# Tuning a nanobody against a TonB C-terminal domain-containing protein

The target is a TonB C-terminal domain-containing protein from Cytophagales.

Target sequence: MRRNRFLLVVYFCFMTTLCFGNEVVSDTLKNPKDHPNDIIFISVVDKWPEYIGGQKEMYKFISENVNQAVATKKGMVNLRFVIEKDGSIGDVEILRSLCPTCDEEAKRVIKLMPKWKPGQVNYRHVRCYYHMPIVFK

Starting nanobody, numbered sequentially along the chain: QVQLQESGGGLVQPGGSLRLSCAASGFTSDDDYMYWVRQAPEKGLEWVSVIFVWSNKTEYKDSVKGRFTVSRDNAKNTLYLQMNSLKPEDAAQYYCATFNFMQQTKLYRGQGTQVTVSS

The predicted pose of the binder on its target:
């Protein structure tokens, strides 16, 4: 049966009309009601997800919450996380590791974020990946 | 400013192959992501693949896994998409796009190259 994520990704990209975000793909992400659990990359959304208050407030939140003392190396942890349709933070994944304690601290800080403004396709909220570094000085 | 130029599109029969190229200039960073996205007539943009430049890890849309391979030539600052076993549903305008991990607010995309699959 078919509501699992193997059916919800845009695997059968029939031609839906989405020159400007209308449907999607065949049934794909252009109509979230048909594929409610798909996760979209920012490269194809109409409006990007946004931390409330913009990037300046996001970086302020990060700087106020990261414990720099846990780092055994200087550098960055690159993460990818899901901004859910309601703006909450979903899964958080390390894309580029720096050190084990750095990685865990980076995930902790991302999970502390308040709700974001979600991404949109065709005026509907979508689950969207967001990618960013956490820097350890 | 970053500029991207795609090439290598064309007409091919079902089952055929094409290799797309994306030449990047203006800037590149080991911390960038590079994407292939596509748009068929009257359809929205659809993600195809991503390569994380710093690790060369790749991810693919499930419908193209096993048929498409993305790769990068760092010396030429060029991204490639090898497309094999092409199907009519793969016909689209293909774009490469790059996203700078540190800037996060800028997506750069080329003008695209057309892939047509017809018997």
């Amino acid at each position: 049966m078919r509501r699992n994520r193997f059916l919800l990704v845009v695997y059968f990209c029939f031609m839906t009309t989405l020159c400007f975000g209308n449907e999607v793909v065949s049934d794909t992400l252009k109509n979230p009601k048909d594929h409610p659990n798909d996760i979209i990359f920012i490269s194809v959304v109409d409006k990007w997800p946004e931390y409330i208050g913009g990037q300046k407030e996001m970086y302020k939140f990060i700087s106020e919450n990261v414990n720099q003392a846990v780092a055994t190396k200087k550098g960055m942890v690159n993460l990818r996380f899901v901004i859910e349709k309601d703006g909450s933070i979903g899964d958080v994944e390390i894309l580029r590791s720096l050190c084990p304690t750095c990685d865990e601290e980076a995930k902790r800080v991302i999970k502390l974020m308040p709700k974001w403004k979600p991404g949109q396709v065709n005026y509907r909220h979508v689950r969207c990946y967001y990618h960013m570094p956490i820097v350890f000085k | 400013q970053v500029q991207l130029q795609e090439s290598g599109g064309g007409l091919v029969q079902p089952g055929g192959s094409l290799r797309l190229s994306c030449a990047a200039s203006g800037f590149t960073s080991d911390d960038d992501y590079m994407y292939w996205v596509r748009q068929a007539p009257e359809k929205g943009l659809e993600w195809v693949s991503v390569i994380f430049v710093w690790s060369n890890k790749t991810e693919y849309k499930d419908s193209v896994k096993g048929r498409f391979t993305v790769s990068r030539d760092n010396a030429k600052n060029t991204l490639y998409l090898q497309m094999n076993s092409l199907k009519p549903e793969d016909a689209a305008q293909y774009y490469c796009a790059t996203f700078n991990f540190m800037q996060q607010t800028k997506l750069y995309r080329g003008q695209g190259t057309q892939v047509t699959v017809s018997s």

All structures and binding outcomes here are computed predictions, not measurements.

## 1. What does F99M do in CDR3?

F99M is predicted to stabilize the complex and becomes the incumbent, the design that later steps build on. Like phenylalanine, methionine rests against the target's I42 and W48. Elsewhere, binder F52 gains contact with target H131, and binder F101 with target L95. A flexible side chain may let its neighbors settle more closely.

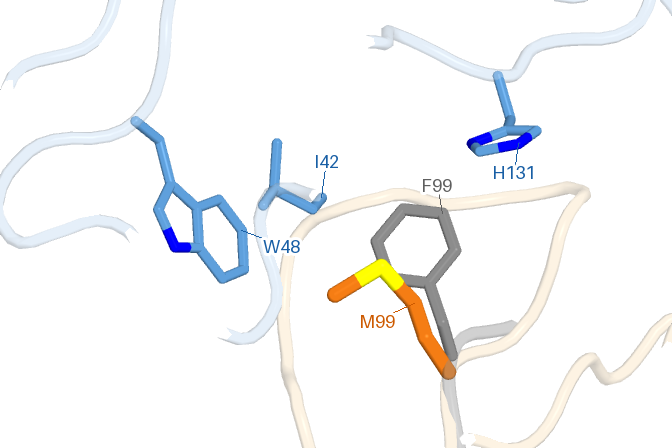
F99M beside I42, W48 and H131, with the old side chain gray, the new one orange and target residues blue. Each close-up shows one of several predicted models, with close polar atoms joined by dashes; the description keeps to bonds found in a majority of the models.

## 2. Does acid length matter in E59D?

E59D scores far below the incumbent. This CDR2 glutamate forms a salt bridge with target R80, which aspartate, one carbon shorter, only grazes. The binder also shifts. The charge apparently needs enough reach to be useful.

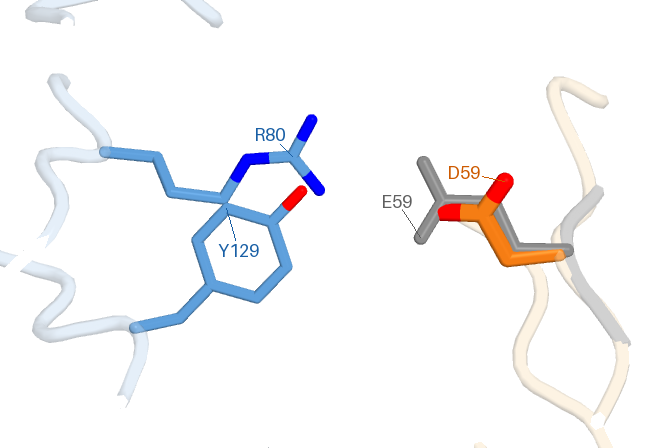
E59D near target R80 and Y129, with the old binder laid onto the new pose.

## 3. How does S55D/M102F fare?

Computed binding stays about level, so neither substitution is kept. D55 in CDR2 merely brushes target L95. In CDR3, F102 meets target M76 and P133 as methionine does, and retains a backbone hydrogen bond to target Y59. Those preserved contacts may explain the tie despite a shifted pose.

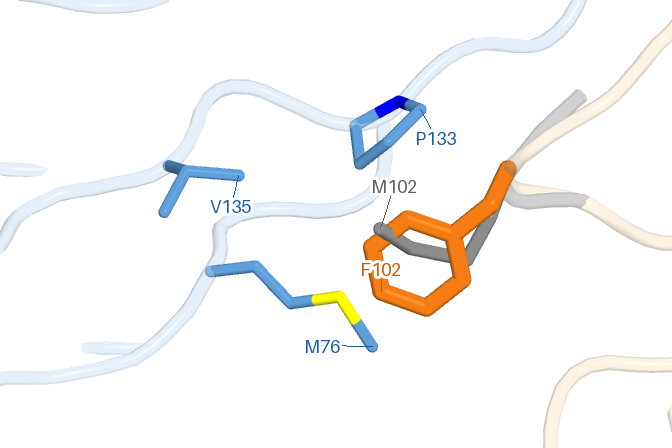
M102F with target M76, P133 and V135.

## 4. What comes of adding a hydroxyl with F52Y?

Computed binding goes up sharply, and F52Y joins the incumbent. The CDR2 ring still lies against target L95 and H131, but the side chain now also hydrogen-bonds to R80 and H131. Tyrosine seems to suit this mixed patch, offering a ring to its greasy surface and a hydroxyl to its polar groups.

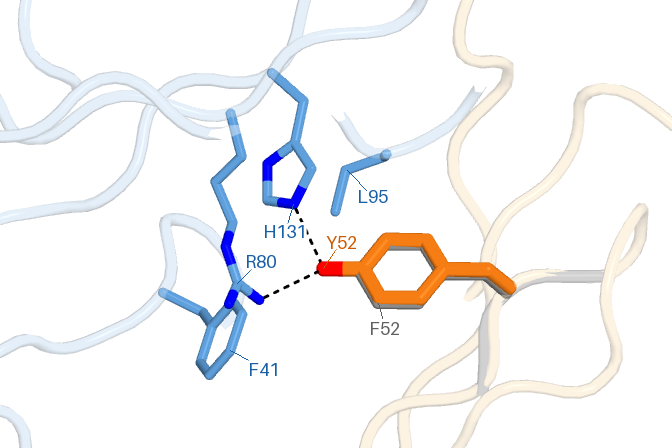
F52Y among target F41, R80, L95 and H131.

## 5. How does an aliphatic side chain compare in Y52I?

Y52I is predicted to destabilize the complex badly. Isoleucine keeps the contact with target L95, but loses the hydrogen bonds and the packing against H131. Hydrophobicity alone appears insufficient here.

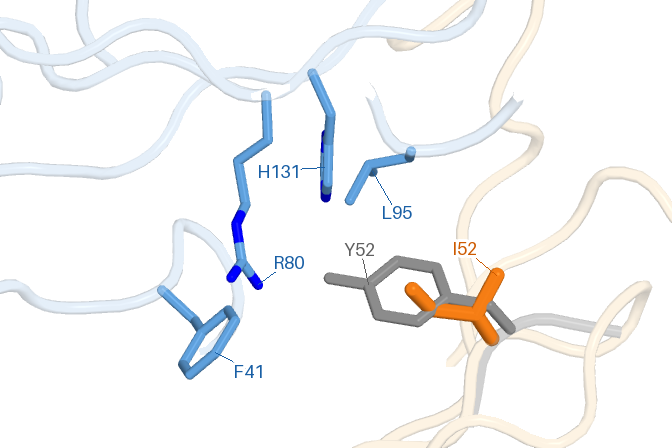
Y52I with target F41, R80, L95 and H131.

## 6. What does M102L/T105Q change in CDR3?

The pair outperforms the incumbent in silico, and both substitutions are carried forward. L102 stays against target M76 while letting go of P133. Q105 leans on target Q55, which threonine hardly reaches. New hydrogen bonds link binder D31 to target N78 and binder Q104 to target Q55, though Q104 loses bonds involving backbone atoms. Neither substitution can be credited alone.

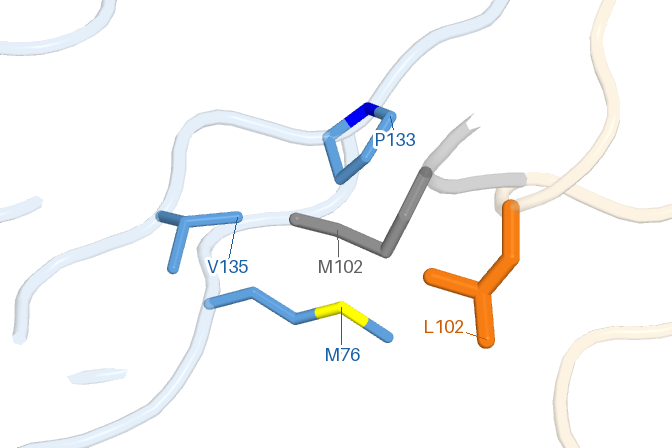
M102L beside target M76, P133 and V135.

## 7. What if E59Y trades a charge for a ring?

Computed binding goes down. The tyrosine lies along target R80 and hydrogen-bonds to target E93, but the salt bridge is gone. Together with E59D, this suggests that R80 prefers a partner with both negative charge and length.

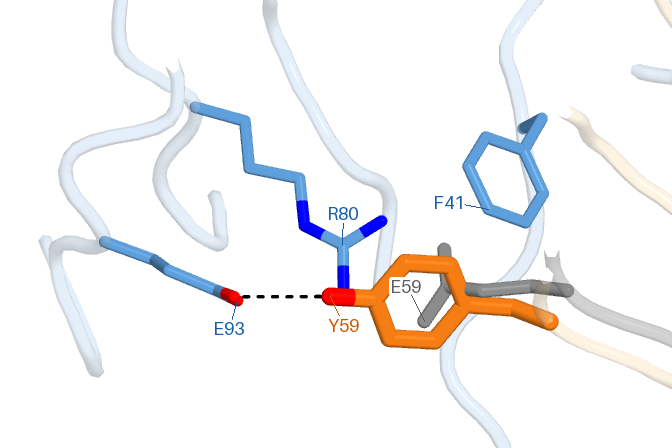
E59Y near target F41, R80 and E93.

## 8. Where does Y52M/Q105R land?

It scores far below the incumbent, in a shifted pose. M52 touches target L95 but lacks tyrosine's hydrogen bonds to R80 and H131. R105 keeps its contact with target Q55 and adds W48. Given Y52I, the missing tyrosine is the likelier cause, although this step cannot separate the two.

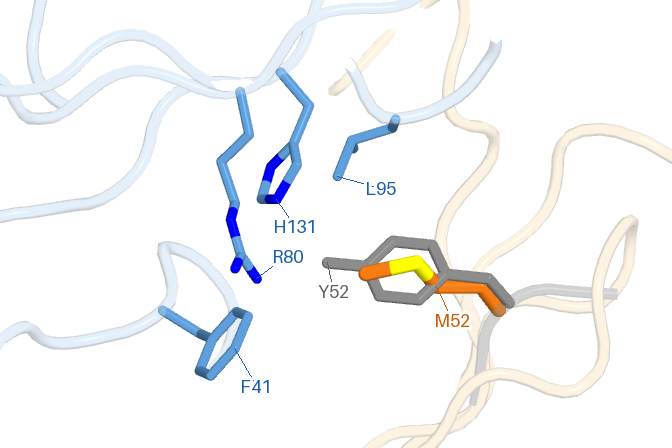
Y52M among target F41, R80, L95 and H131.

## 9. What happens when Y33L/F101T replaces two rings?

The combination is predicted to be harmful. L33 in CDR1 still meets target H131. In CDR3, however, F101 spans target N78, L95, H131 and M132, and the small, polar threonine retains only H131. That lost coverage plausibly contributes, but either substitution could carry a cost.

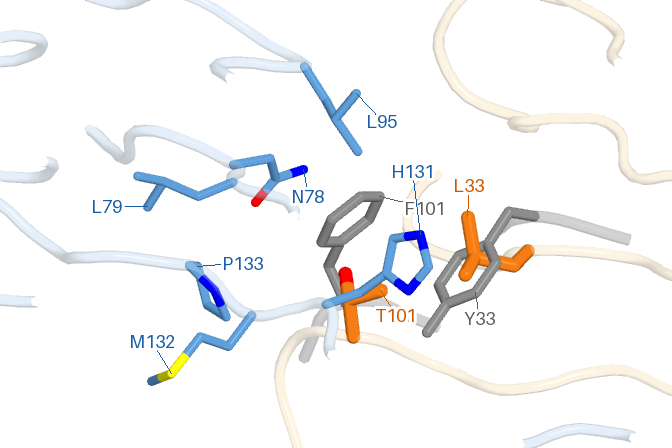
Y33L/F101T with target N78, L79, L95, H131, M132 and P133.

## 10. How does D31T play out in CDR1?

D31T underperforms in silico. Aspartate makes a salt bridge with target R96 and a hydrogen bond with N78, whereas neutral threonine just skims M76. The binder's neighboring D30 takes over the pairing with R96, apparently without making up the difference.

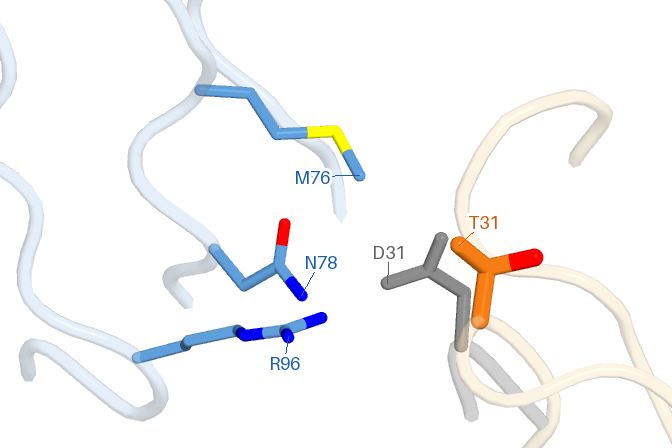
D31T near target M76, N78 and R96.

## 11. What does trimming to alanine do in Y33A?

Computed binding drops steeply. Tyrosine sits against target H131, while alanine finds no lasting partner. The binder shifts, and its hydrogen bonds from D31 to target N78 and from Q104 to target Q55 disappear. Bulk at position 33 may help hold the wider interface in register.

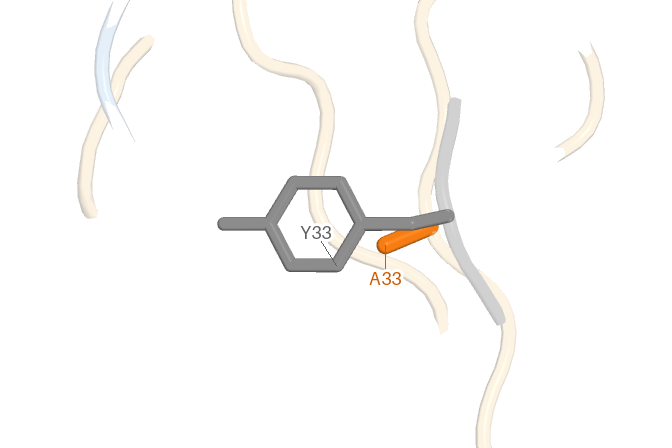
Y33A, with the old binder laid onto the new pose and no target residue close enough to draw.

## 12. Does the branch point matter in L102I?

It does: L102I scores below the incumbent. Both isomers touch target M76, so the direct contact does not explain the gap. Branching next to the backbone might nudge CDR3, which would fit binder Q104 losing contact with target Y130.

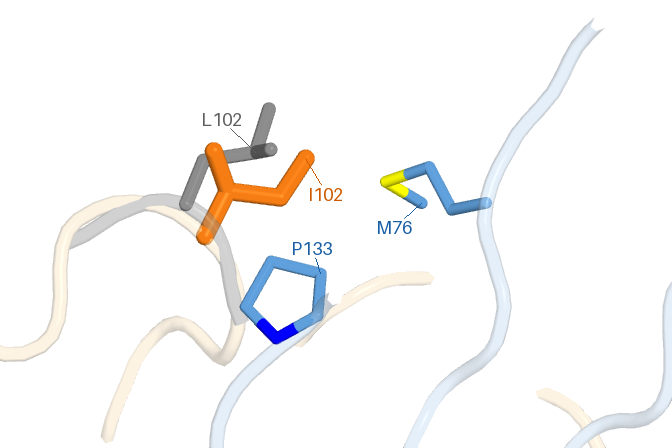
L102I beside target M76 and P133.

## 13. What comes of adding a hydroxyl with F101Y?

F101Y is predicted to destabilize the complex. The ring keeps target N78, H131 and M132, exchanges L95 for P133, and gains a hydrogen bond to the backbone of L79. Meanwhile, binder D31 loses its bond to target N78. The new bond may not repay the cost of accommodating a polar group here.

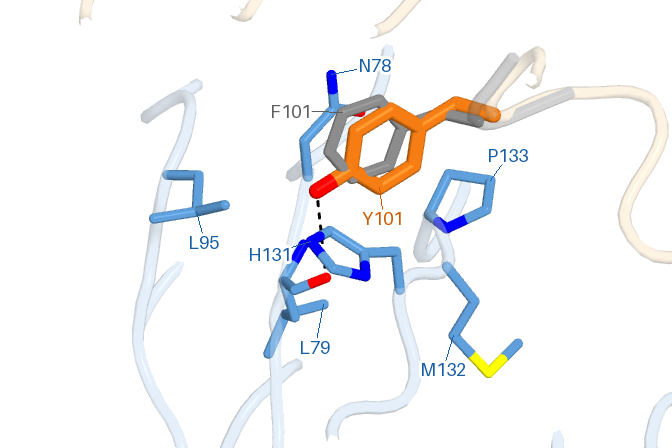
F101Y among target N78, L79, L95, H131, M132 and P133.

## 14. How does Y35P/K106R compare?

It underperforms by a wide margin in silico. Y35 in CDR1 rests on target F41 and S43, whereas proline scarcely reaches S43. In CDR3, K106 only grazes target W48, and arginine makes no steady contact. Proline also removes a backbone hydrogen-bond donor and could distort its strand, though its effect is not isolated.

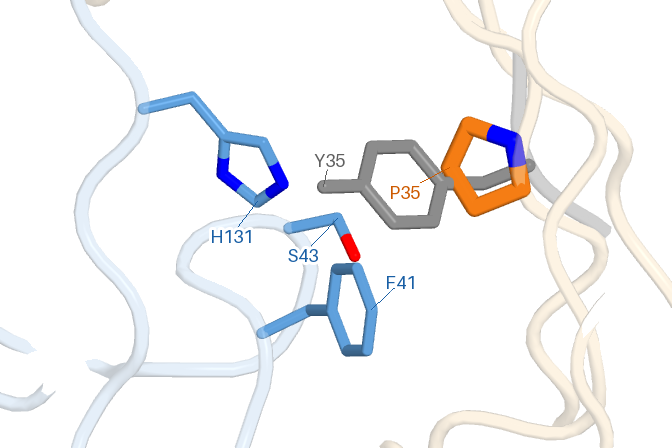
Y35P near target F41, S43 and H131.

## 15. What does a larger side chain bring in D31Y?

D31Y is predicted to be harmful. Tyrosine settles against target M76 but gives up aspartate's links to R96 and N78. As with D31T, the result suggests that this position is better served by an acid facing the arginine.

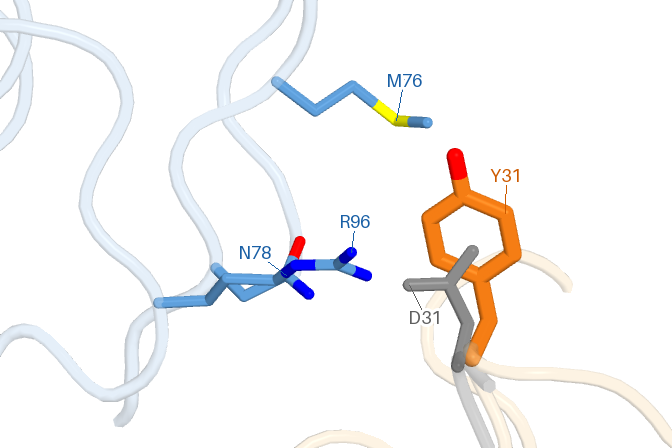
D31Y with target M76, N78 and R96.

## 16. What does Y52M do by itself?

Computed binding falls a long way, so Y52M needs no help from Q105R to cause a large loss. Like isoleucine, methionine keeps target L95 but forfeits the packing against H131 and the hydrogen bonds to R80 and H131. Both results point to tyrosine's combination of ring and hydroxyl.

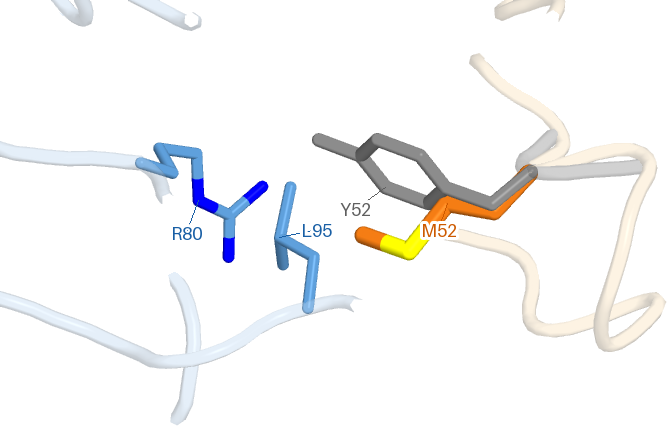
Y52M near target R80 and L95, with the old binder laid onto the new pose.

## 17. How does a small polar residue fare in Y35S?

Y35S is predicted to be harmless but no real gain, so the incumbent stays. Serine loses the ring's contact with target F41 and only brushes S43, which binder M99 now meets. In hindsight, the cost of Y35P/K106R probably comes from proline's backbone effects or from K106R, more than from losing the ring.

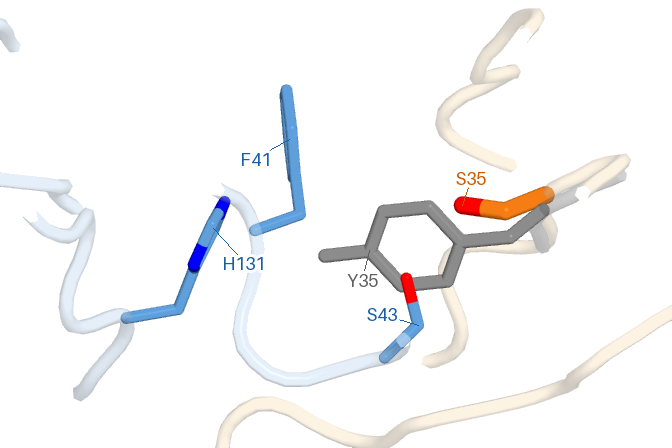
Y35S beside target F41, S43 and H131.

## 18. What is the effect of Y33Q/F101V?

The pair scores below the incumbent. Q33 maintains contact with target H131, while V101 holds H131 and M132 but no longer reaches N78 or L95. This echoes Y33L/F101T: reduced coverage at 101 is a plausible cause, confounded by the change at 33.

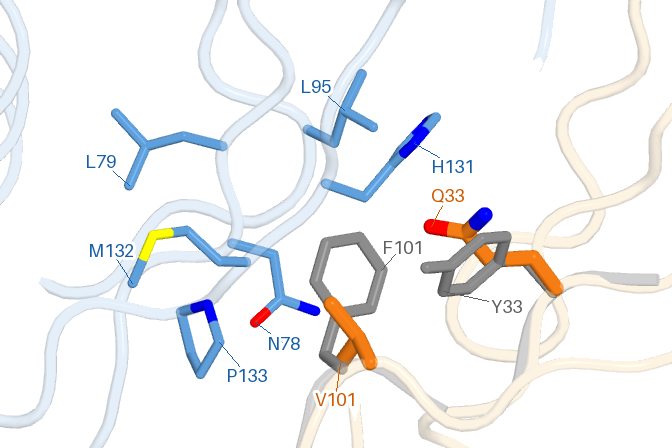
Y33Q/F101V with target N78, L79, L95, H131, M132 and P133.

## What does this target want from a binder?

The best design is the incumbent from step 6. It carries F52Y/F99M/M102L/T105Q, scores far above the start and has a confidently predicted interface.

Final sequence: QVQLQESGGGLVQPGGSLRLSCAASGFTSDDDYMYWVRQAPEKGLEWVSVIYVWSNKTEYKDSVKGRFTVSRDNAKNTLYLQMNSLKPEDAAQYYCATMNFLQQQKLYRGQGTQVTVSS

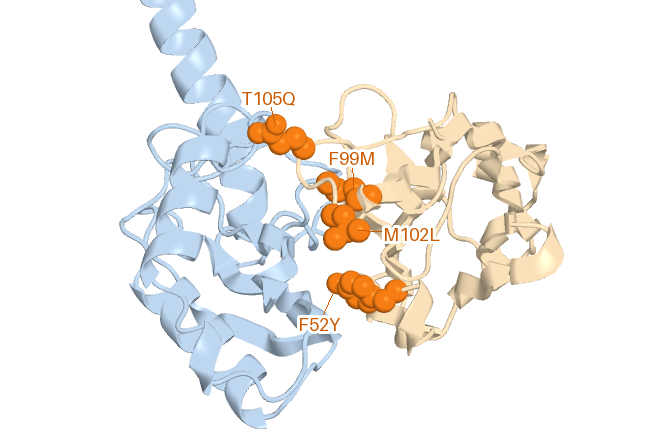
The final complex, with the target pale blue, the binder pale orange and side chains that differ from the start as orange spheres.

The predictions favor a cluster of binder rings around target H131. The clearest preference is tyrosine at 52, which both packs and hydrogen-bonds. Phenylalanine is favored at 101, and position 33 appears to need enough bulk to reach H131. Around this cluster, they favor acids facing the target's arginines: D31 for R96, and the longer E59 for R80.

In CDR3, the favored set is methionine at 99 against target I42 and W48, plus leucine at 102 together with glutamine at 105, against target M76 and Q55. Binder framework residues V37, L45 and W47 cover target V44, but their importance is untested. Position 35 tolerates serine.

The predictions argue against aliphatic residues at 52, alanine at 33, neutralizing either acid, shortening E59, and Y35P/K106R. Even conservative substitutions need checking: isoleucine at 102 lowers computed binding, and the hydroxyl that is predicted to help so much at 52 is disfavored at 101.